The target was pyridoxamine 5-phosphate oxidase from Vibrio caribbeanicus.

Target sequence: MSVNLSNLPVEEKNIIELEKQAAFLVWQIRESKAMPEHIETQANKISDSREREAFLDFITKYKQIMNVA

Starting minibinder sequence: SAADRLRRAFERAKVIPDSDKEYPPGFVDFAIDLLRAIRRQVREARKTSDQPDALAELIDEISADIRRWEAIRAAQ

Computed backbone of the complex, before any changes:
Amino acid sequence: MSVNLSNLPVEEKNIIELEKQAAFLVWQIRESKAMPEHIETQANKISDSREREAFLDFITKYKQIMNVA
Amino acid sequence: SAADRLRRAFERAKVIPDSDKEYPPGFVDFAIDLLRAIRRQVREARKTSDQPDALAELIDEISADIRRWEAIRAAQ
Repeated sequence: MSVNLSNLPVEEKNIIELEKQAAFLVWQIRESKAMPEHIETQANKISDSREREAFLDFITKYKQIMNVA
Repeated sequence: SAADRLRRAFERAKVIPDSDKEYPPGFVDFAIDLLRAIRRQVREARKTSDQPDALAELIDEISADIRRWEAIRAAQ
């Protein structure tokens, strides 16, 4: 994602990046470019539980925005 | 207000178009589709809003960003 992150704390940069990753994955699923199972695969790579939950919340948010089941 | 919430959603979701930057495959199409989805939500909200002028301004801003992304896509 093309936003300027250089001036943000590391934790905020991580959450901003996770939101963009979730939005892009939801779009890929909508376009049949990724399988829905990829959500869990990508979530499992996130070791911090707070970040993992935020990622899943973003998935839910962008499914609603992009009208994906 | 609904208008404030929708503007914040737009600001959080948008990526600033940069005609000098190279984007990963599919990213420009994704950016356009996301903005179109947000614009659809704003248009629907405008139908029943007590702030239709604020939402019309937001629709115009989203539309301008879509046109900038479309220009980037056409140049690639």

All structures and binding effects described here came from computation rather than experiment.

## Step 1: D33E

D33E, in binder helix 2, was predicted to weaken binding, so the starting design remained the running best. Asp33 had hydrogen-bonded to target Trp27 and formed a salt bridge with target Arg30, packing against both, with the target's like-charged Glu31 nearby. The variant could not be placed reliably. Glutamate keeps the charge but is longer, which suggested that reach mattered here.

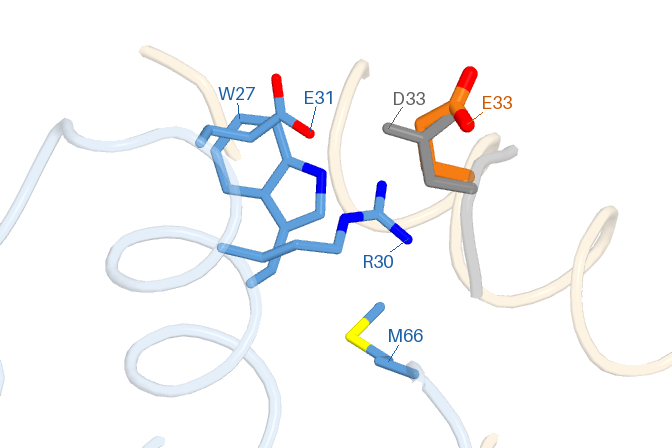
D33E near target Trp27, Arg30 and Glu31, with the old side chain in gray, the new one in orange and target residues in blue. The close-ups each come from a single predicted structure, whose polar contacts are dashed; the text follows the consensus of the predictions, so the two can differ.

## Step 2: F30N

With F30N in helix 2, predicted affinity fell sharply, and the edit was dropped. Binder Phe30 had rested against target Ala23, Phe24 and Trp27. No dependable pose emerged with asparagine, whose small polar amide probably could not replace a phenyl ring on this hydrophobic patch.

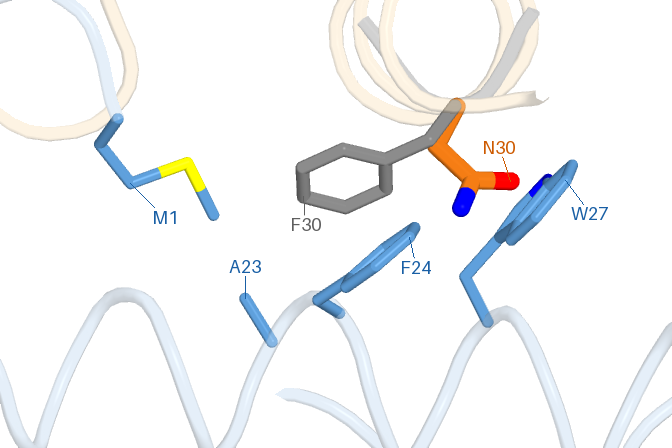
F30N, overlaid on the earlier pose, with target Ala23, Phe24 and Trp27.

## Step 3: F27V, F30L and L34R

Together, F27V, F30L and L34R gave a far poorer predicted binder and were discarded. In helix 2, Phe27 had touched target Met1, Phe30 the hydrophobic patch, and Leu34 target Tyr62. The new contacts were uncertain. Losing two rings or putting a charge at a packing site could each have contributed.

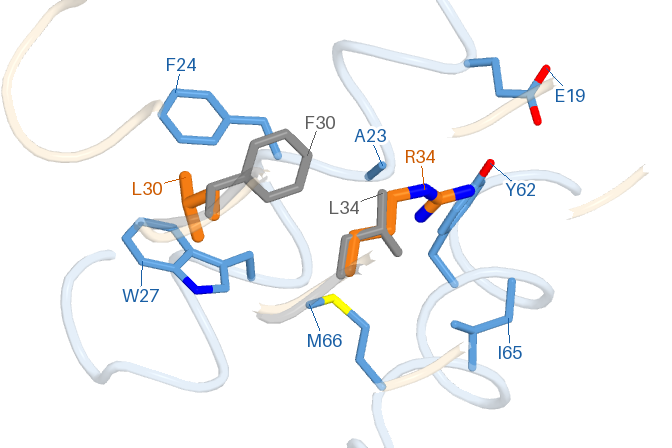
F30L and L34R, overlaid on the earlier pose, with target Phe24, Trp27 and Tyr62.

## Step 4: D33N and L34F

The helix 2 pair D33N and L34F came out far behind in the prediction and was not kept. The binding mode was unresolved. Asparagine lacked the charge that had paired binder Asp33 with target Arg30, while phenylalanine may have been too bulky for the place Leu34 had filled beside target Tyr62.

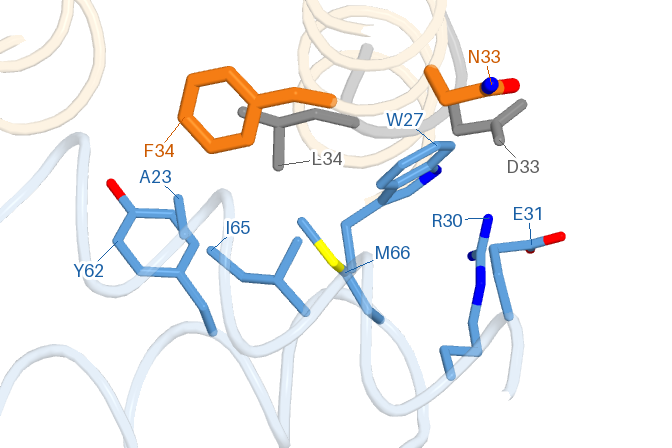
D33N and L34F with target Trp27, Arg30 and Tyr62.

## Step 5: K21E and L34K

After K21E and L34K, predicted binding was greatly reduced, and neither edit was retained. Binder Lys21 lay in a loop without a stable target contact, whereas Leu34 had packed against target Tyr62. A charge at position 34 therefore seemed the likelier cause, although the edits were not separated and the variant's placement was uncertain.

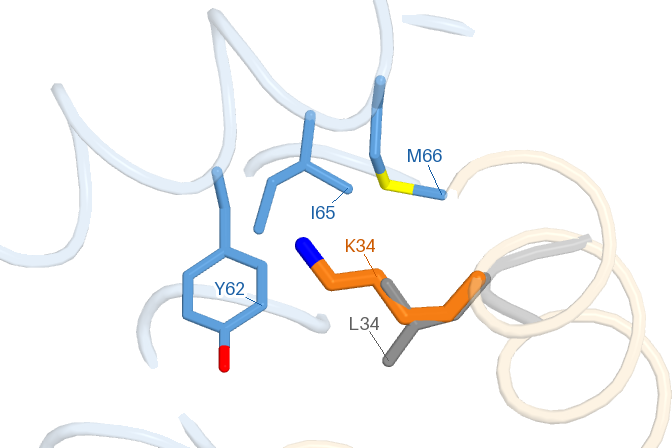
L34K, overlaid on the earlier pose, with target Tyr62, Ile65 and Met66.

## Step 6: R40Q

R40Q left predicted binding essentially unchanged and was not adopted. Arg40, in binder helix 2, had only grazed target Ile65, and glutamine made no lasting contact. The charge at this peripheral position appeared dispensable.

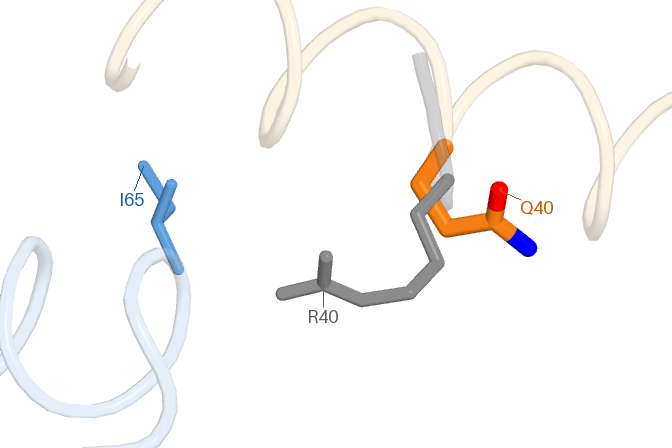
R40Q with target Ile65.

## Step 7: F27L, F30M and A37P

Combining F27L, F30M and A37P lowered predicted affinity, so the running best stood. These helix 2 positions had contacted target Met1, the patch around Phe24, and Ile65, respectively; the variant had no trustworthy pose. Leucine and methionine kept the hydrophobicity but gave up flat aromatic faces, and proline, which cannot donate a backbone hydrogen bond, may have distorted the helix.

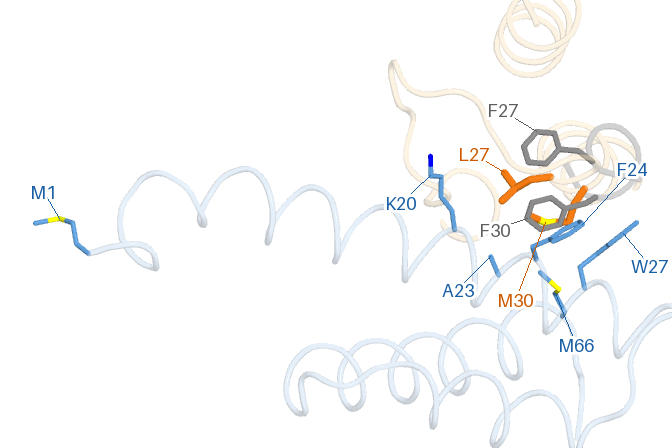
F27L and F30M with target Met1, Phe24 and Trp27.

## Step 8: L34I and Q41T

L34I and Q41T were predicted to weaken binding greatly and were set aside. Binder Leu34 had leaned on target Tyr62, while Gln41 had merely brushed target Gln64 and Ile65. The replacements' contacts could not be established. Both branch close to the backbone, which may have disfavored helix 2 or altered its fit.

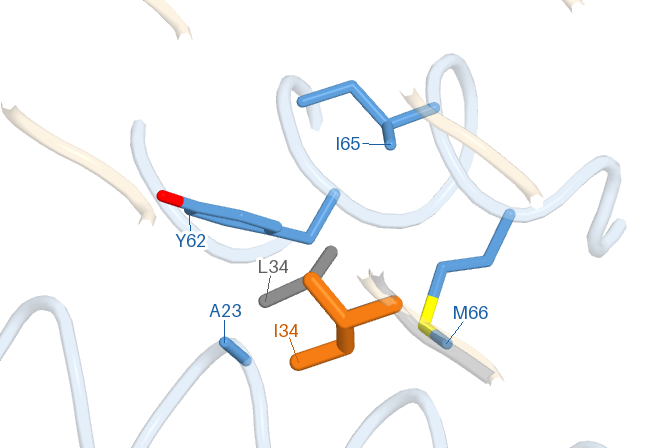
L34I, overlaid on the earlier pose, with target Tyr62, Ile65 and Met66.

## Step 9: Y23T and D33N

The variant carrying Y23T and D33N was a poorer predicted binder and was dropped. Its position on the target was unclear. Tyr23, in a binder loop, had made no regular target contact, so loss of the salt bridge from Asp33 to target Arg30 was a plausible cause, though D33N was never tested alone.

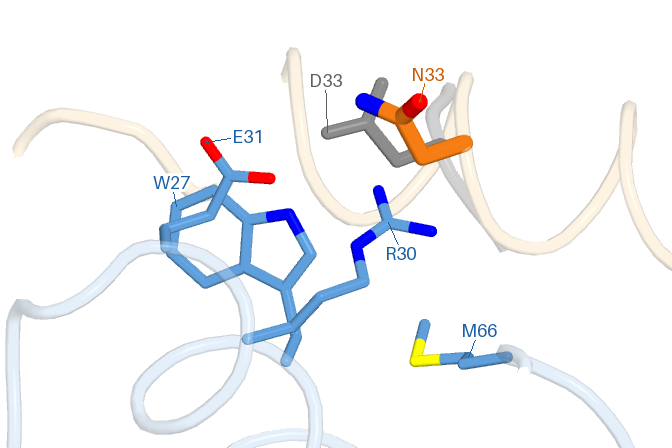
D33N with target Trp27, Arg30 and Glu31.

## Step 10: R12M, F27V and F30W

With R12M, F27V and F30W, predicted affinity fell steeply, leaving the starting design as the running best. Arg12, in binder helix 1, had formed a salt bridge with target Glu19 while lying near target Lys61. No reliable complex was obtained. Methionine could not keep that bridge, valine offered target Met1 less surface, and tryptophan may have crowded the hydrophobic patch.

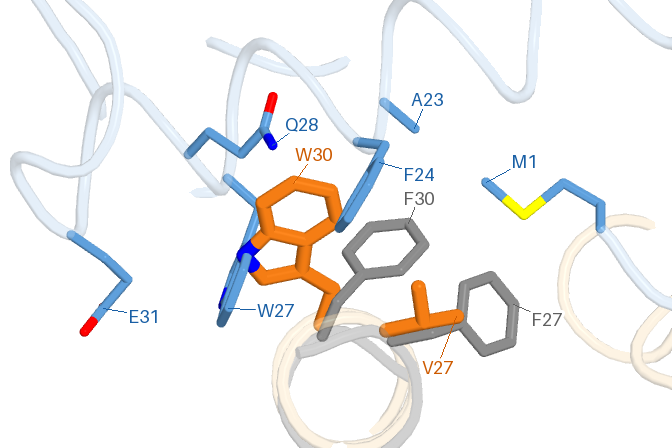
F27V and F30W, overlaid on the earlier pose, with target Met1, Phe24 and Trp27.

## Step 11: A71R

A71R, in binder helix 3, came out far ahead in the prediction, and this variant became the running best. Neither alanine nor arginine made a persistent target contact there, so the contacts did not explain the gain.

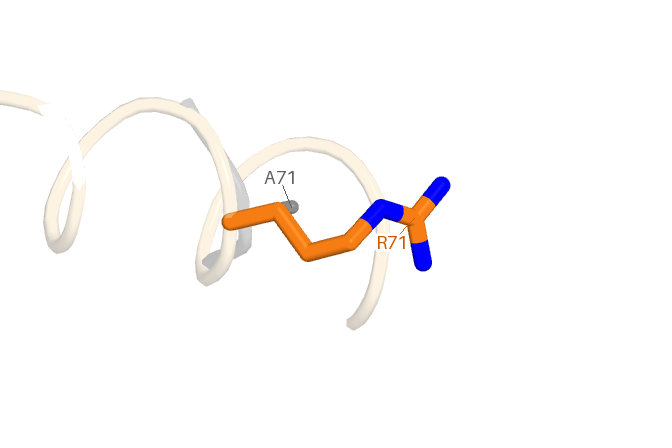
A71R, with no target residue near enough to be drawn.

## Step 12: D20N, P24V and F30Y

Adding D20N, P24V and F30Y greatly reduced predicted binding, and none was carried forward. Binder loop positions 20 and 24 lacked stable target contacts before and after. Tyr30 still covered target Ala23, Phe24 and Trp27, but binder Phe27 lost the contact it had made with target Phe24 in the running best. Either the added hydroxyl or the altered loop may have disturbed this packing.

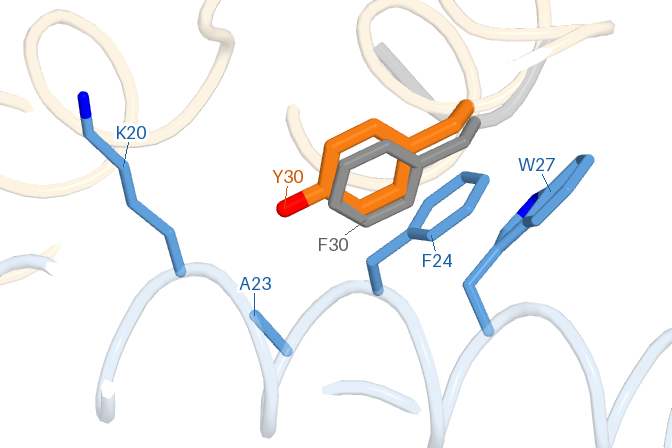
F30Y with target Ala23, Phe24 and Trp27.

## Step 13: A9L, R12E and D20A

With A9L, R12E and D20A, predicted affinity rose substantially, and all three entered the running best. In helix 1, Leu9 reached target Ile65, which Ala9 had not engaged. Glu12 formed a salt bridge with target Lys61 and sat near the like-charged Glu19, reversing the arrangement of Arg12. Loop position 20 still had no consistent contact. The added hydrophobic packing and the exchanged charge pairing may both have helped, but their shares could not be separated.

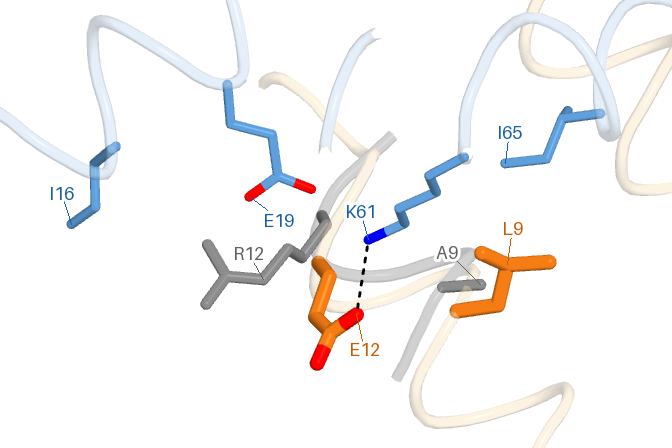
A9L and R12E with target Glu19, Lys61 and Ile65.

## Step 14: D4E and P17L

D4E and P17L, both in helix 1, were predicted to strengthen binding and joined the running best. Neither position engaged the target steadily before or after, so contacts offered no explanation. Both new residues favor helices more than the old ones, and they may have stabilized the binder.

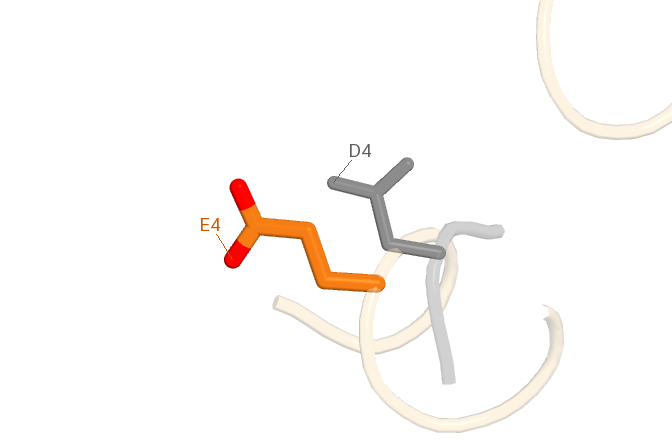
D4E, with no target residue near enough to be drawn.

## Step 15: V15N

V15N came out about level in the prediction and was not kept. Val15, in binder helix 1, had packed against target Ile16, whereas asparagine only skimmed target Val3 and Ile16. This hydrophobic contact apparently contributed little.

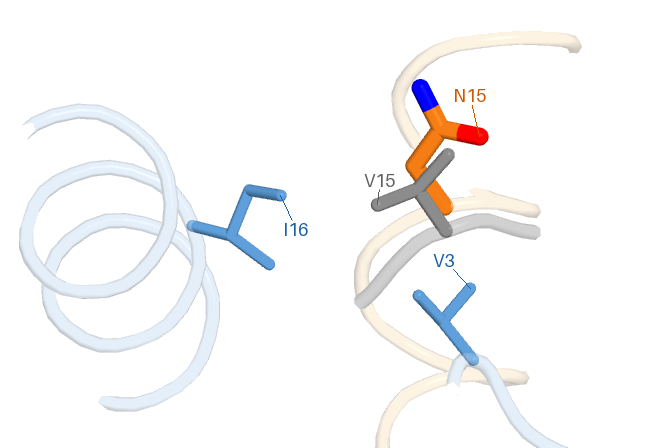
V15N with target Val3 and Ile16.

## Step 16: A37S

Predicted affinity held roughly steady with A37S, and the running best kept its alanine. In helix 2, serine preserved the contact with target Ile65 and added one with target Met66. The site seemed to tolerate a small polar residue without profiting from it.

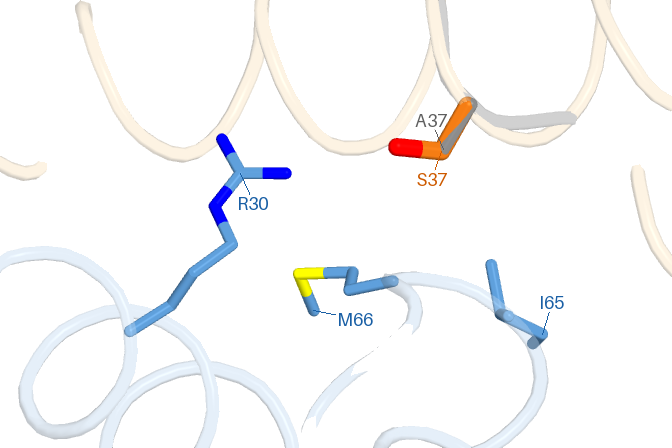
A37S with target Arg30, Ile65 and Met66.

## Step 17: L9H and E12N

L9H and E12N gave a comparable predicted binder and were not adopted. In helix 1, His9 still packed against target Ile65. Asn12 gave up the salt bridge and only lightly touched target Glu19, Lys61 and Tyr62, while binder Ile16 lost its packing on Tyr62. Neither leucine itself nor the bridge therefore appeared essential, although the two edits could have offset each other.

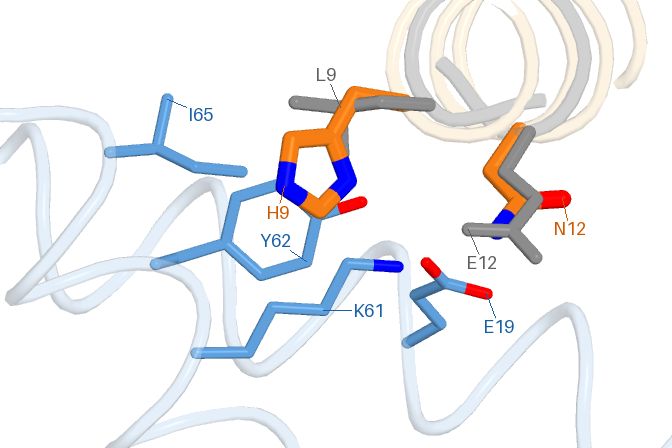
L9H and E12N with target Glu19, Lys61, Tyr62 and Ile65.

## Final design

The overall best was the design from step 14, a far better predicted binder than the start, with a confidently modelled interface. It carried D4E, A9L, R12E, P17L, D20A and A71R.

Final sequence: SAAERLRRLFEEAKVILDSAKEYPPGFVDFAIDLLRAIRRQVREARKTSDQPDALAELIDEISADIRRWERIRAAQ

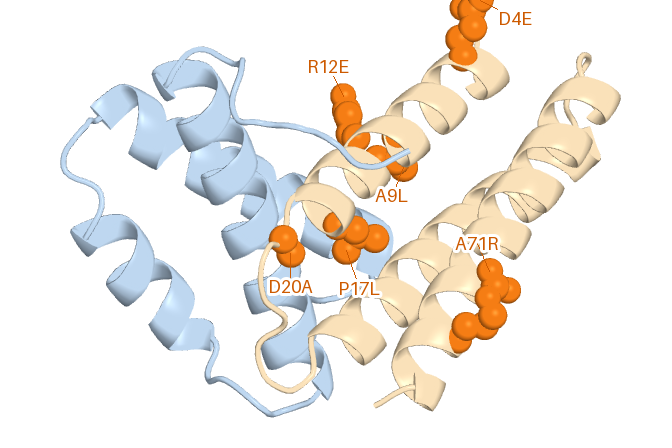
The final complex, with the target in pale blue, the binder in pale orange and side chains that differ from the start as orange spheres.

## What the predictions favored

The predictions favored keeping the original binding face of helix 2. This meant Phe30 on target Ala23, Phe24 and Trp27, the short acidic Asp33 against target Trp27 and Arg30, and Leu34 on target Tyr62 and Met66. Around them, binder Phe27 met target Lys20 and Phe24, binder Asp29 met target Trp27, and a small residue at position 37 suited target Ile65. Single edits supported the importance of positions 30 and 33, whereas the evidence for 27 and 34 came only from combinations.

On helix 1, the favored designs had a residue large enough to reach target Ile65 at position 9, with glutamate or asparagine at position 12 near target Lys61. Binder Ile16 packed against target Glu19, Lys20 and Tyr62 in the final design, but was never edited. Away from the contacts, the predictions favored Arg71 and the pair Glu4 and Leu17, while binder positions 15 and 40 each tolerated a neutral polar replacement.

The predictions argued against a small polar residue at binder position 30 or a longer acid at 33. With less certainty, they also disfavored other replacements of Phe30, loss of the ring at 27, a neutral residue at 33, proline at 37, and charged, aromatic or β-branched side chains at 34.